# A nanobody for an anti-sigma factor antagonist

Our target is an anti-sigma factor antagonist from Eubacteriales.

Target sequence: MFFCKSFEFILFSRGEKMKISYENSSGSLMIRLIGDVDDNGIIKARQDIDRLLEKERYYEVVFDFSGVSFMDSTGIGMLLGRYKKLEKLSVPMYVTGTNKQVDKVFFTSGIYEIICKLA

Starting nanobody, numbered sequentially along the chain: EVQLVESGGGLVQPGGSLRLSCAASGRTSIIYIMAWFRQAPGQEREFVAGINRSGDRILYADSVRGRFTNSRDNSKNTLYLQMNSLRAEDTAVYYCAATDLGFFLGVEEEDVYDYWGQGTLVTVSS

Every structure and every verdict on binding here comes from computation, not from experiment.

## The hydrophobic patch around target L80

We begin with F103I, in the binder's CDR3 loop, where the phenylalanine rests against target L80 and G110. This candidate comes out far ahead in the prediction and becomes our baseline, the design we build on and compare against. Isoleucine keeps those partners and adds target I111 and I114. Nearby, binder L101 settles against target Y83, while binder D100 comes close to the like-charged target E87. A compact, branched side chain probably fits this patch better than a ring.

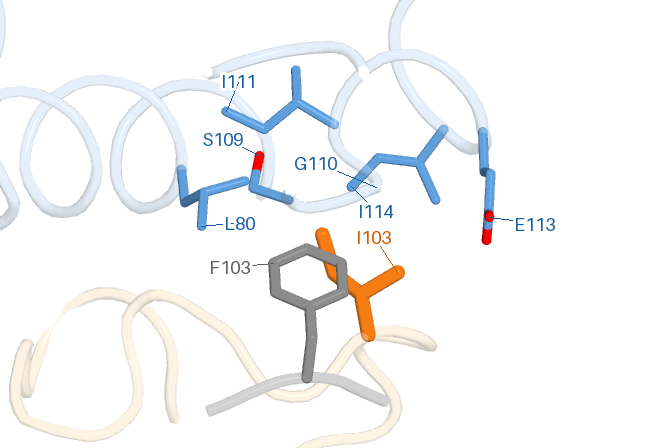
F103I among target L80, S109, G110, I111, E113 and I114, with the old side chain gray, the new one orange and the target's residues blue. Dashes in these pictures mark polar contacts in a single prediction; the description keeps to bonds found in a majority of the models.

## The target helix from G77 to K88

Now take D111G. The binder's aspartate forms a salt bridge with target R82 and leans on G81 and K85. The modelled interaction gets much weaker, and the nanobody has no reliable placement. Glycine gives up the charge and loosens the backbone, and either could be responsible.

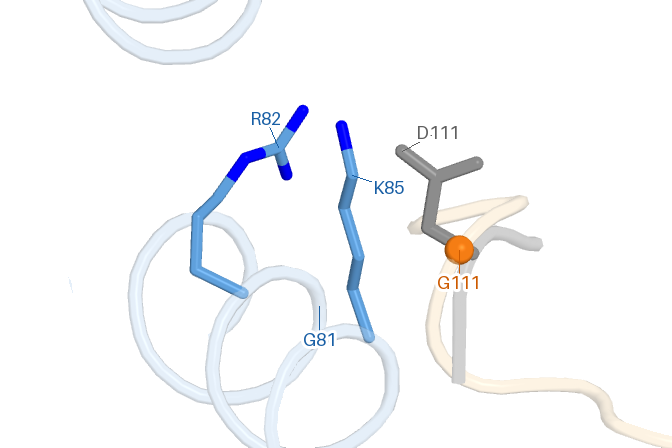
D111G beside target G81, R82 and K85.

Next comes D100N+I103W+D114E. Binder D100 pairs with target K84, binder D114 with target K84 and K88, and binder I103 fills the hydrophobic patch. The candidate is predicted to bind far worse, leaving no trustworthy contacts to inspect. Tryptophan may be too bulky, but we cannot separate it from the other replacements.

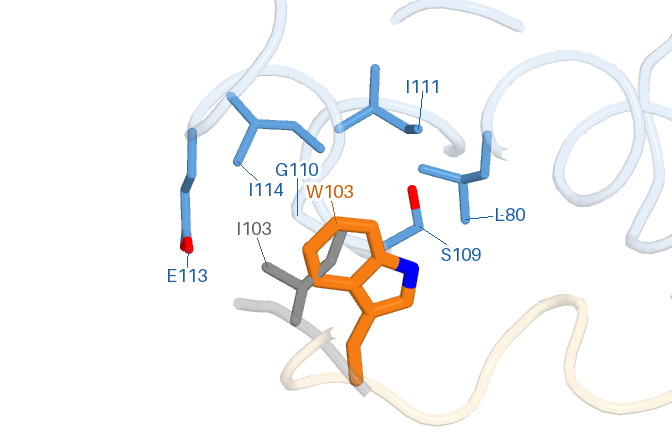
I103W among target L80, G110, I111 and I114.

In L101E+E108H+D111H, the binder's leucine starts out against target L80 and Y83, its glutamate has no regular partner, and its aspartate pairs with target R82. This one falls far behind in the prediction, with no dependable docking arrangement. Putting charge on a hydrophobic surface and removing a salt bridge are both plausible costs.

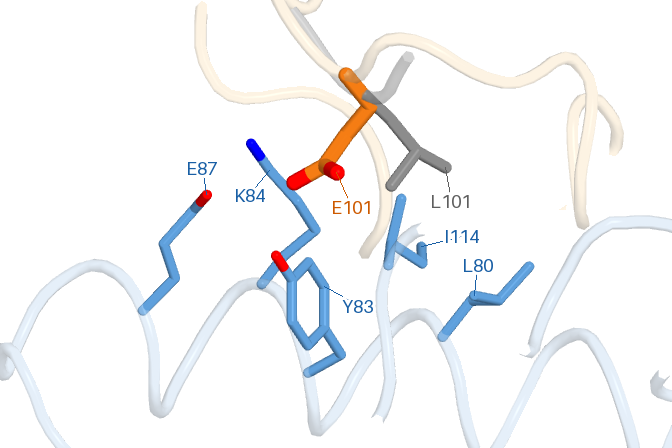
L101E, laid onto the earlier design's pose, near target L80, Y83, K84 and E87.

What about D114Y alone, replacing the aspartate that pairs with target K84 and K88? The modelled interaction gets weaker. Tyrosine still lies against target K88, but the salt bridges are gone, which suggests that these lysines favor a negative charge over packing alone.

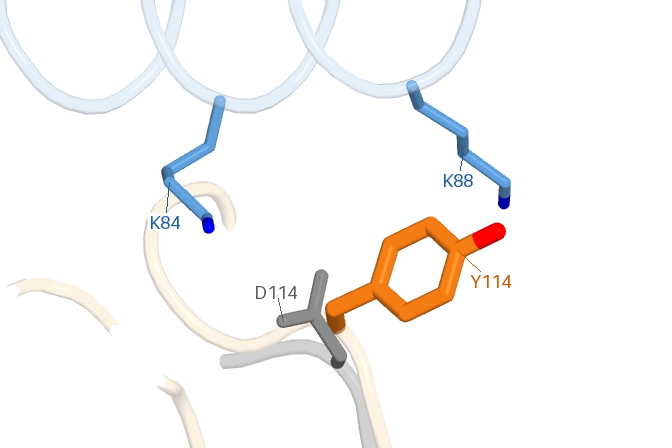
D114Y beside target K84 and K88.

D100T+G106P changes the aspartate near target K84 and E87, and a glycine that grazes target G77 and L80. Predicted binding is about the same, so we keep the baseline. The threonine finds no lasting partner, the proline brushes target S73, and binder F104 gains a backbone-to-backbone hydrogen bond with target S109, plus packing against S109 and G110. Those gains may offset the lost salt bridge to target K84.

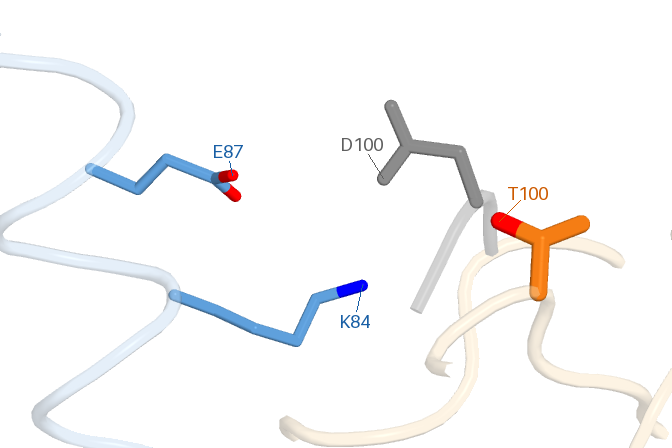
D100T beside target K84 and E87.

D100T+E109P repeats that threonine and also replaces a glutamate that pairs with target R46 and rests on G77. The candidate is predicted to bind much worse, and its position on the target is uncertain. Since D100T is tolerated alongside G106P, suspicion falls on E109P, which removes a charge and constrains the backbone.

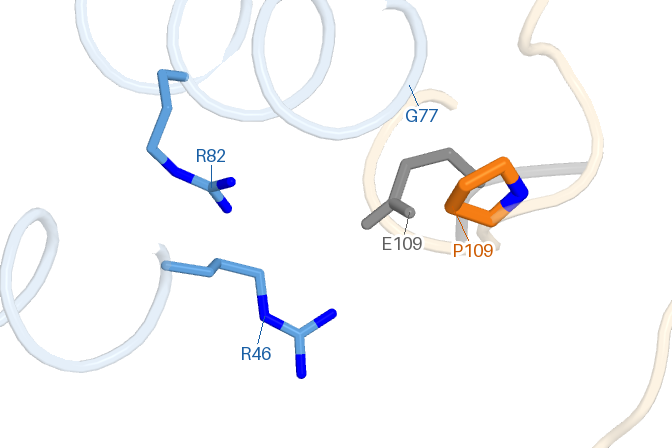
E109P near target R46, G77 and R82.

## Around target L80 and Y83

With I103Y+V112Y, we change the isoleucine in the hydrophobic patch and a valine that also touches target L80. The pair comes out far behind in the prediction, without a credible bound structure. There may be too little room here for aromatic rings, though neither replacement is tested alone.

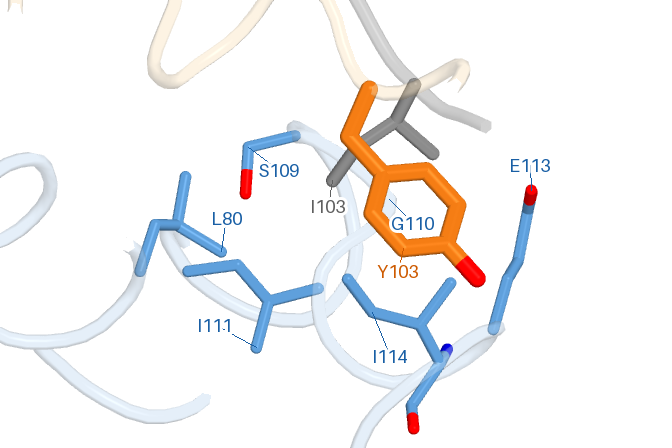
I103Y, laid onto the earlier design's pose, among target L80, G110, I111 and I114.

D100A+L101V shortens neighboring binder side chains: the aspartate paired with target K84 and the leucine against target L80 and Y83. The modelled interaction weakens sharply, and no clear binding mode emerges. Valine may not reach as far across the helix as leucine does, although the alanine could contribute too.

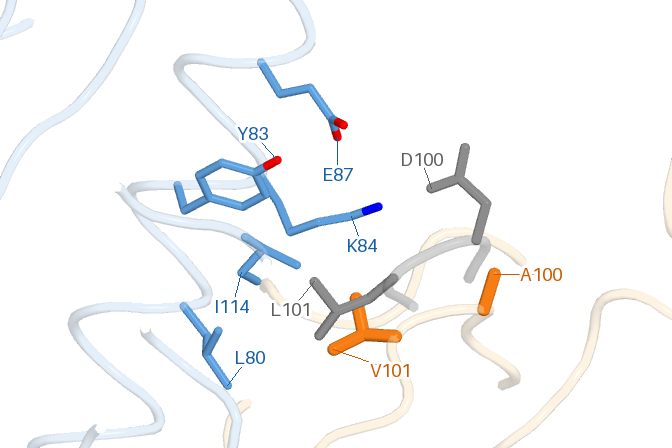
D100A+L101V near target L80, Y83, K84 and E87.

## Target R46, K84 and their surroundings

Consider D100N+E109D. Binder D100 sits between the opposite charges of target K84 and E87, while binder E109 contacts target R46 and G77. This candidate is predicted to bind better, and both replacements enter the baseline.

The asparagine hydrogen-bonds to target K84, presumably escaping repulsion from E87. The shorter acid keeps its partners and adds a hydrogen bond to the backbone of target M78. Binder I103 also reaches target S109, and binder E108 hydrogen-bonds to target S73. Either replacement, or both, could account for the gain.

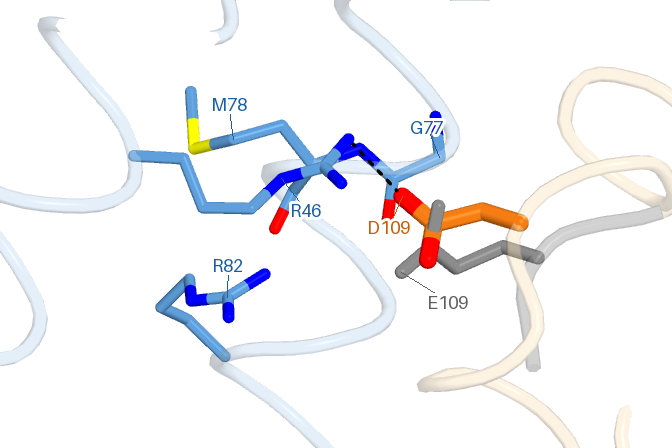
E109D near target R46, G77, M78 and R82.

T99Y+L101W replaces a threonine that only skims target K84 and the leucine now lying across target L80, Y83 and K84. In the prediction it lands far behind, with no convincing placement. The large rings may crowd the helix.

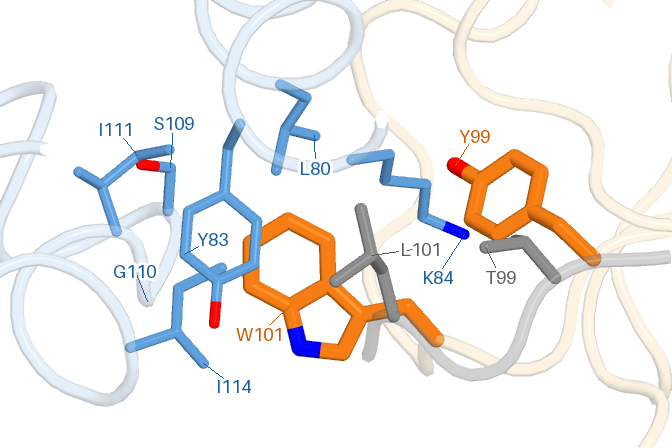
T99Y+L101W with target L80, Y83, K84 and I114.

For N100G+V112L, recall that the asparagine hydrogen-bonds to target K84 and the valine touches target L80. Predicted binding is much worse, and the complex is too uncertain to interpret. A more flexible loop or an oversized leucine might be the cause.

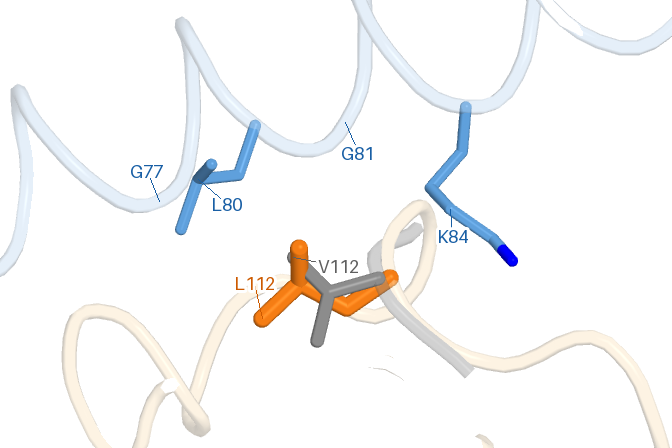
V112L near target G77, L80, G81 and K84.

D114Y now returns on the current baseline, where the aspartate forms a salt bridge with target K84. The modelled interaction gets far weaker, this time without a reliable structure. With binder position 100 already neutral, losing this acid may leave that lysine without a countercharge.

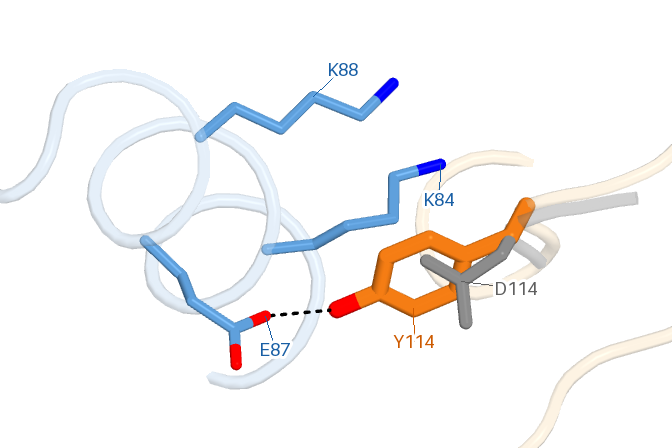
D114Y beside target K84, E87 and K88.

## The surface from target I76 to I114

Y32E+G102K+L105S reaches into the binder's CDR1 as well as CDR3. Neither Y32 nor G102 touches the target consistently, while binder L105 rests on target I76. The candidate comes out ahead in the prediction, and we carry all three replacements forward. Serine still touches target I76, and the new charged residues find no steady partners, so the contacts do not explain the improvement.

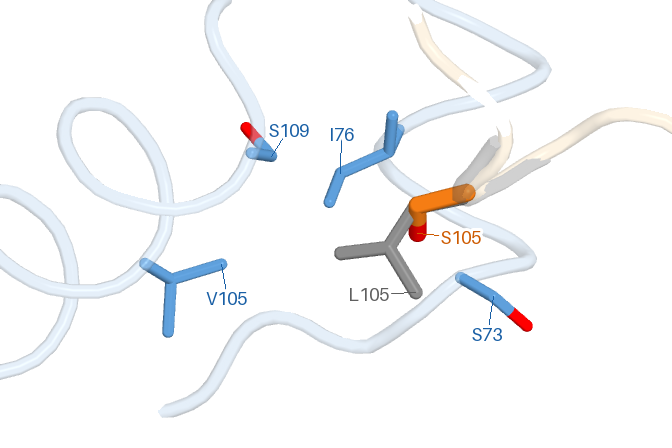
L105S near target S73, I76, V105 and S109.

Next is I103V+S105F+D109E. The binder's isoleucine spans the hydrophobic patch, its serine touches target I76, and its aspartate engages target R46, G77 and M78. The candidate is predicted to bind worse. Valine keeps only target L80 and G110, and glutamate loses the hydrogen bond to target M78. Those losses seem to outweigh the phenylalanine's added contact with target S109 and a salt bridge from binder D111 to target K85.

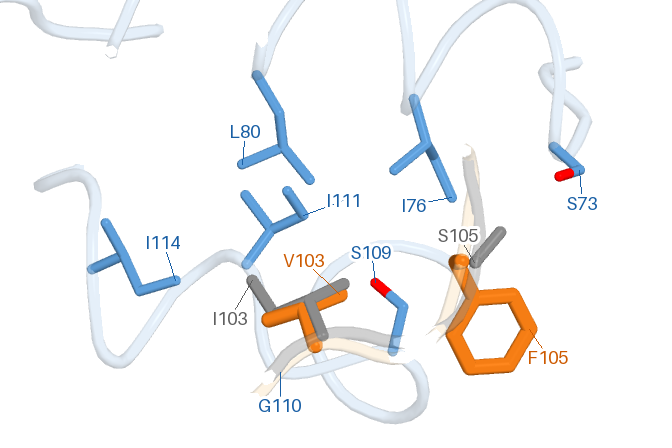
I103V+S105F among target I76, L80, S109, G110, I111 and I114.

L101F+I103L+E108L changes the leucine on target L80, Y83 and K84, the isoleucine in the patch, and the glutamate hydrogen-bonded to target S73. The modelled interaction becomes much weaker.

There are gains: binder F101 reaches target I114, binder D109 pairs with target R82, and binder S105 hydrogen-bonds to the backbone of target S109, though it leaves I76. But binder L103 misses target S109 and I111, binder L108 merely rests against target S73, and binder N100 loses its hydrogen bond to target K84. The inference is that shape and polar pairing matter more here than added hydrophobic bulk.

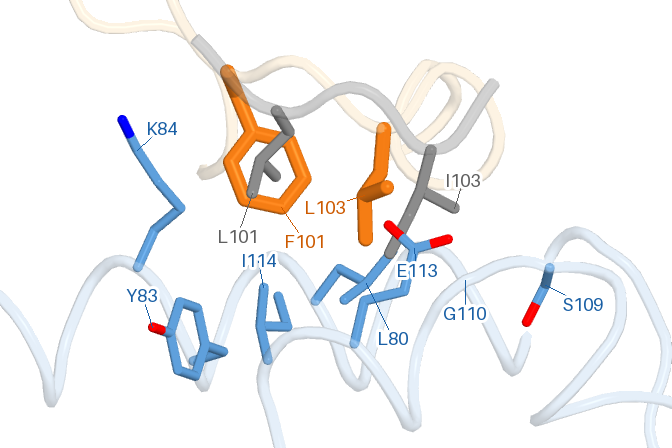
L101F+I103L among target L80, Y83, K84, S109, G110 and I114.

## The whole interface

Our best design carries Y32E+D100N+G102K+F103I+L105S+E109D. It is predicted to bind far better than the starting nanobody, and its interface is modelled with confidence.

Final sequence: EVQLVESGGGLVQPGGSLRLSCAASGRTSIIEIMAWFRQAPGQEREFVAGINRSGDRILYADSVRGRFTNSRDNSKNTLYLQMNSLRAEDTAVYYCAATNLKIFSGVEDEDVYDYWGQGTLVTVSS

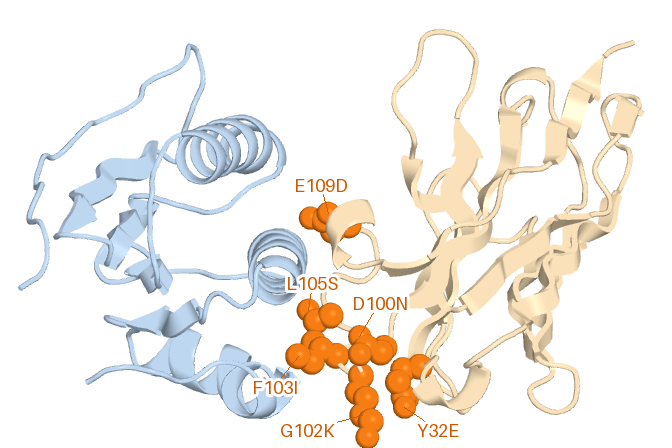
The final complex, with the target pale blue, the binder pale orange and the side chains that differ from the start as orange spheres.

So what does this target want? The predictions favor a CDR3 with medium-sized aliphatic side chains around target L80: binder L101, V112 and especially I103, the only improvement isolated by a single replacement. Around them, they favor acids, with binder D109, D111 and D114 facing target R46, R82 and K84, respectively. Binder N100 and E108 supply hydrogen bonds, and a small serine suffices at 105, although that evidence comes from combined replacements.

The predictions argue against removing the acid at binder 111 or 114, and against an aromatic ring at 103. Candidates with larger side chains at binder 101 or 112, or proline at 109, also fall far behind, always alongside other changes. What they favor overall is a closely fitted aliphatic center, bordered by acids that meet the target's positive charges.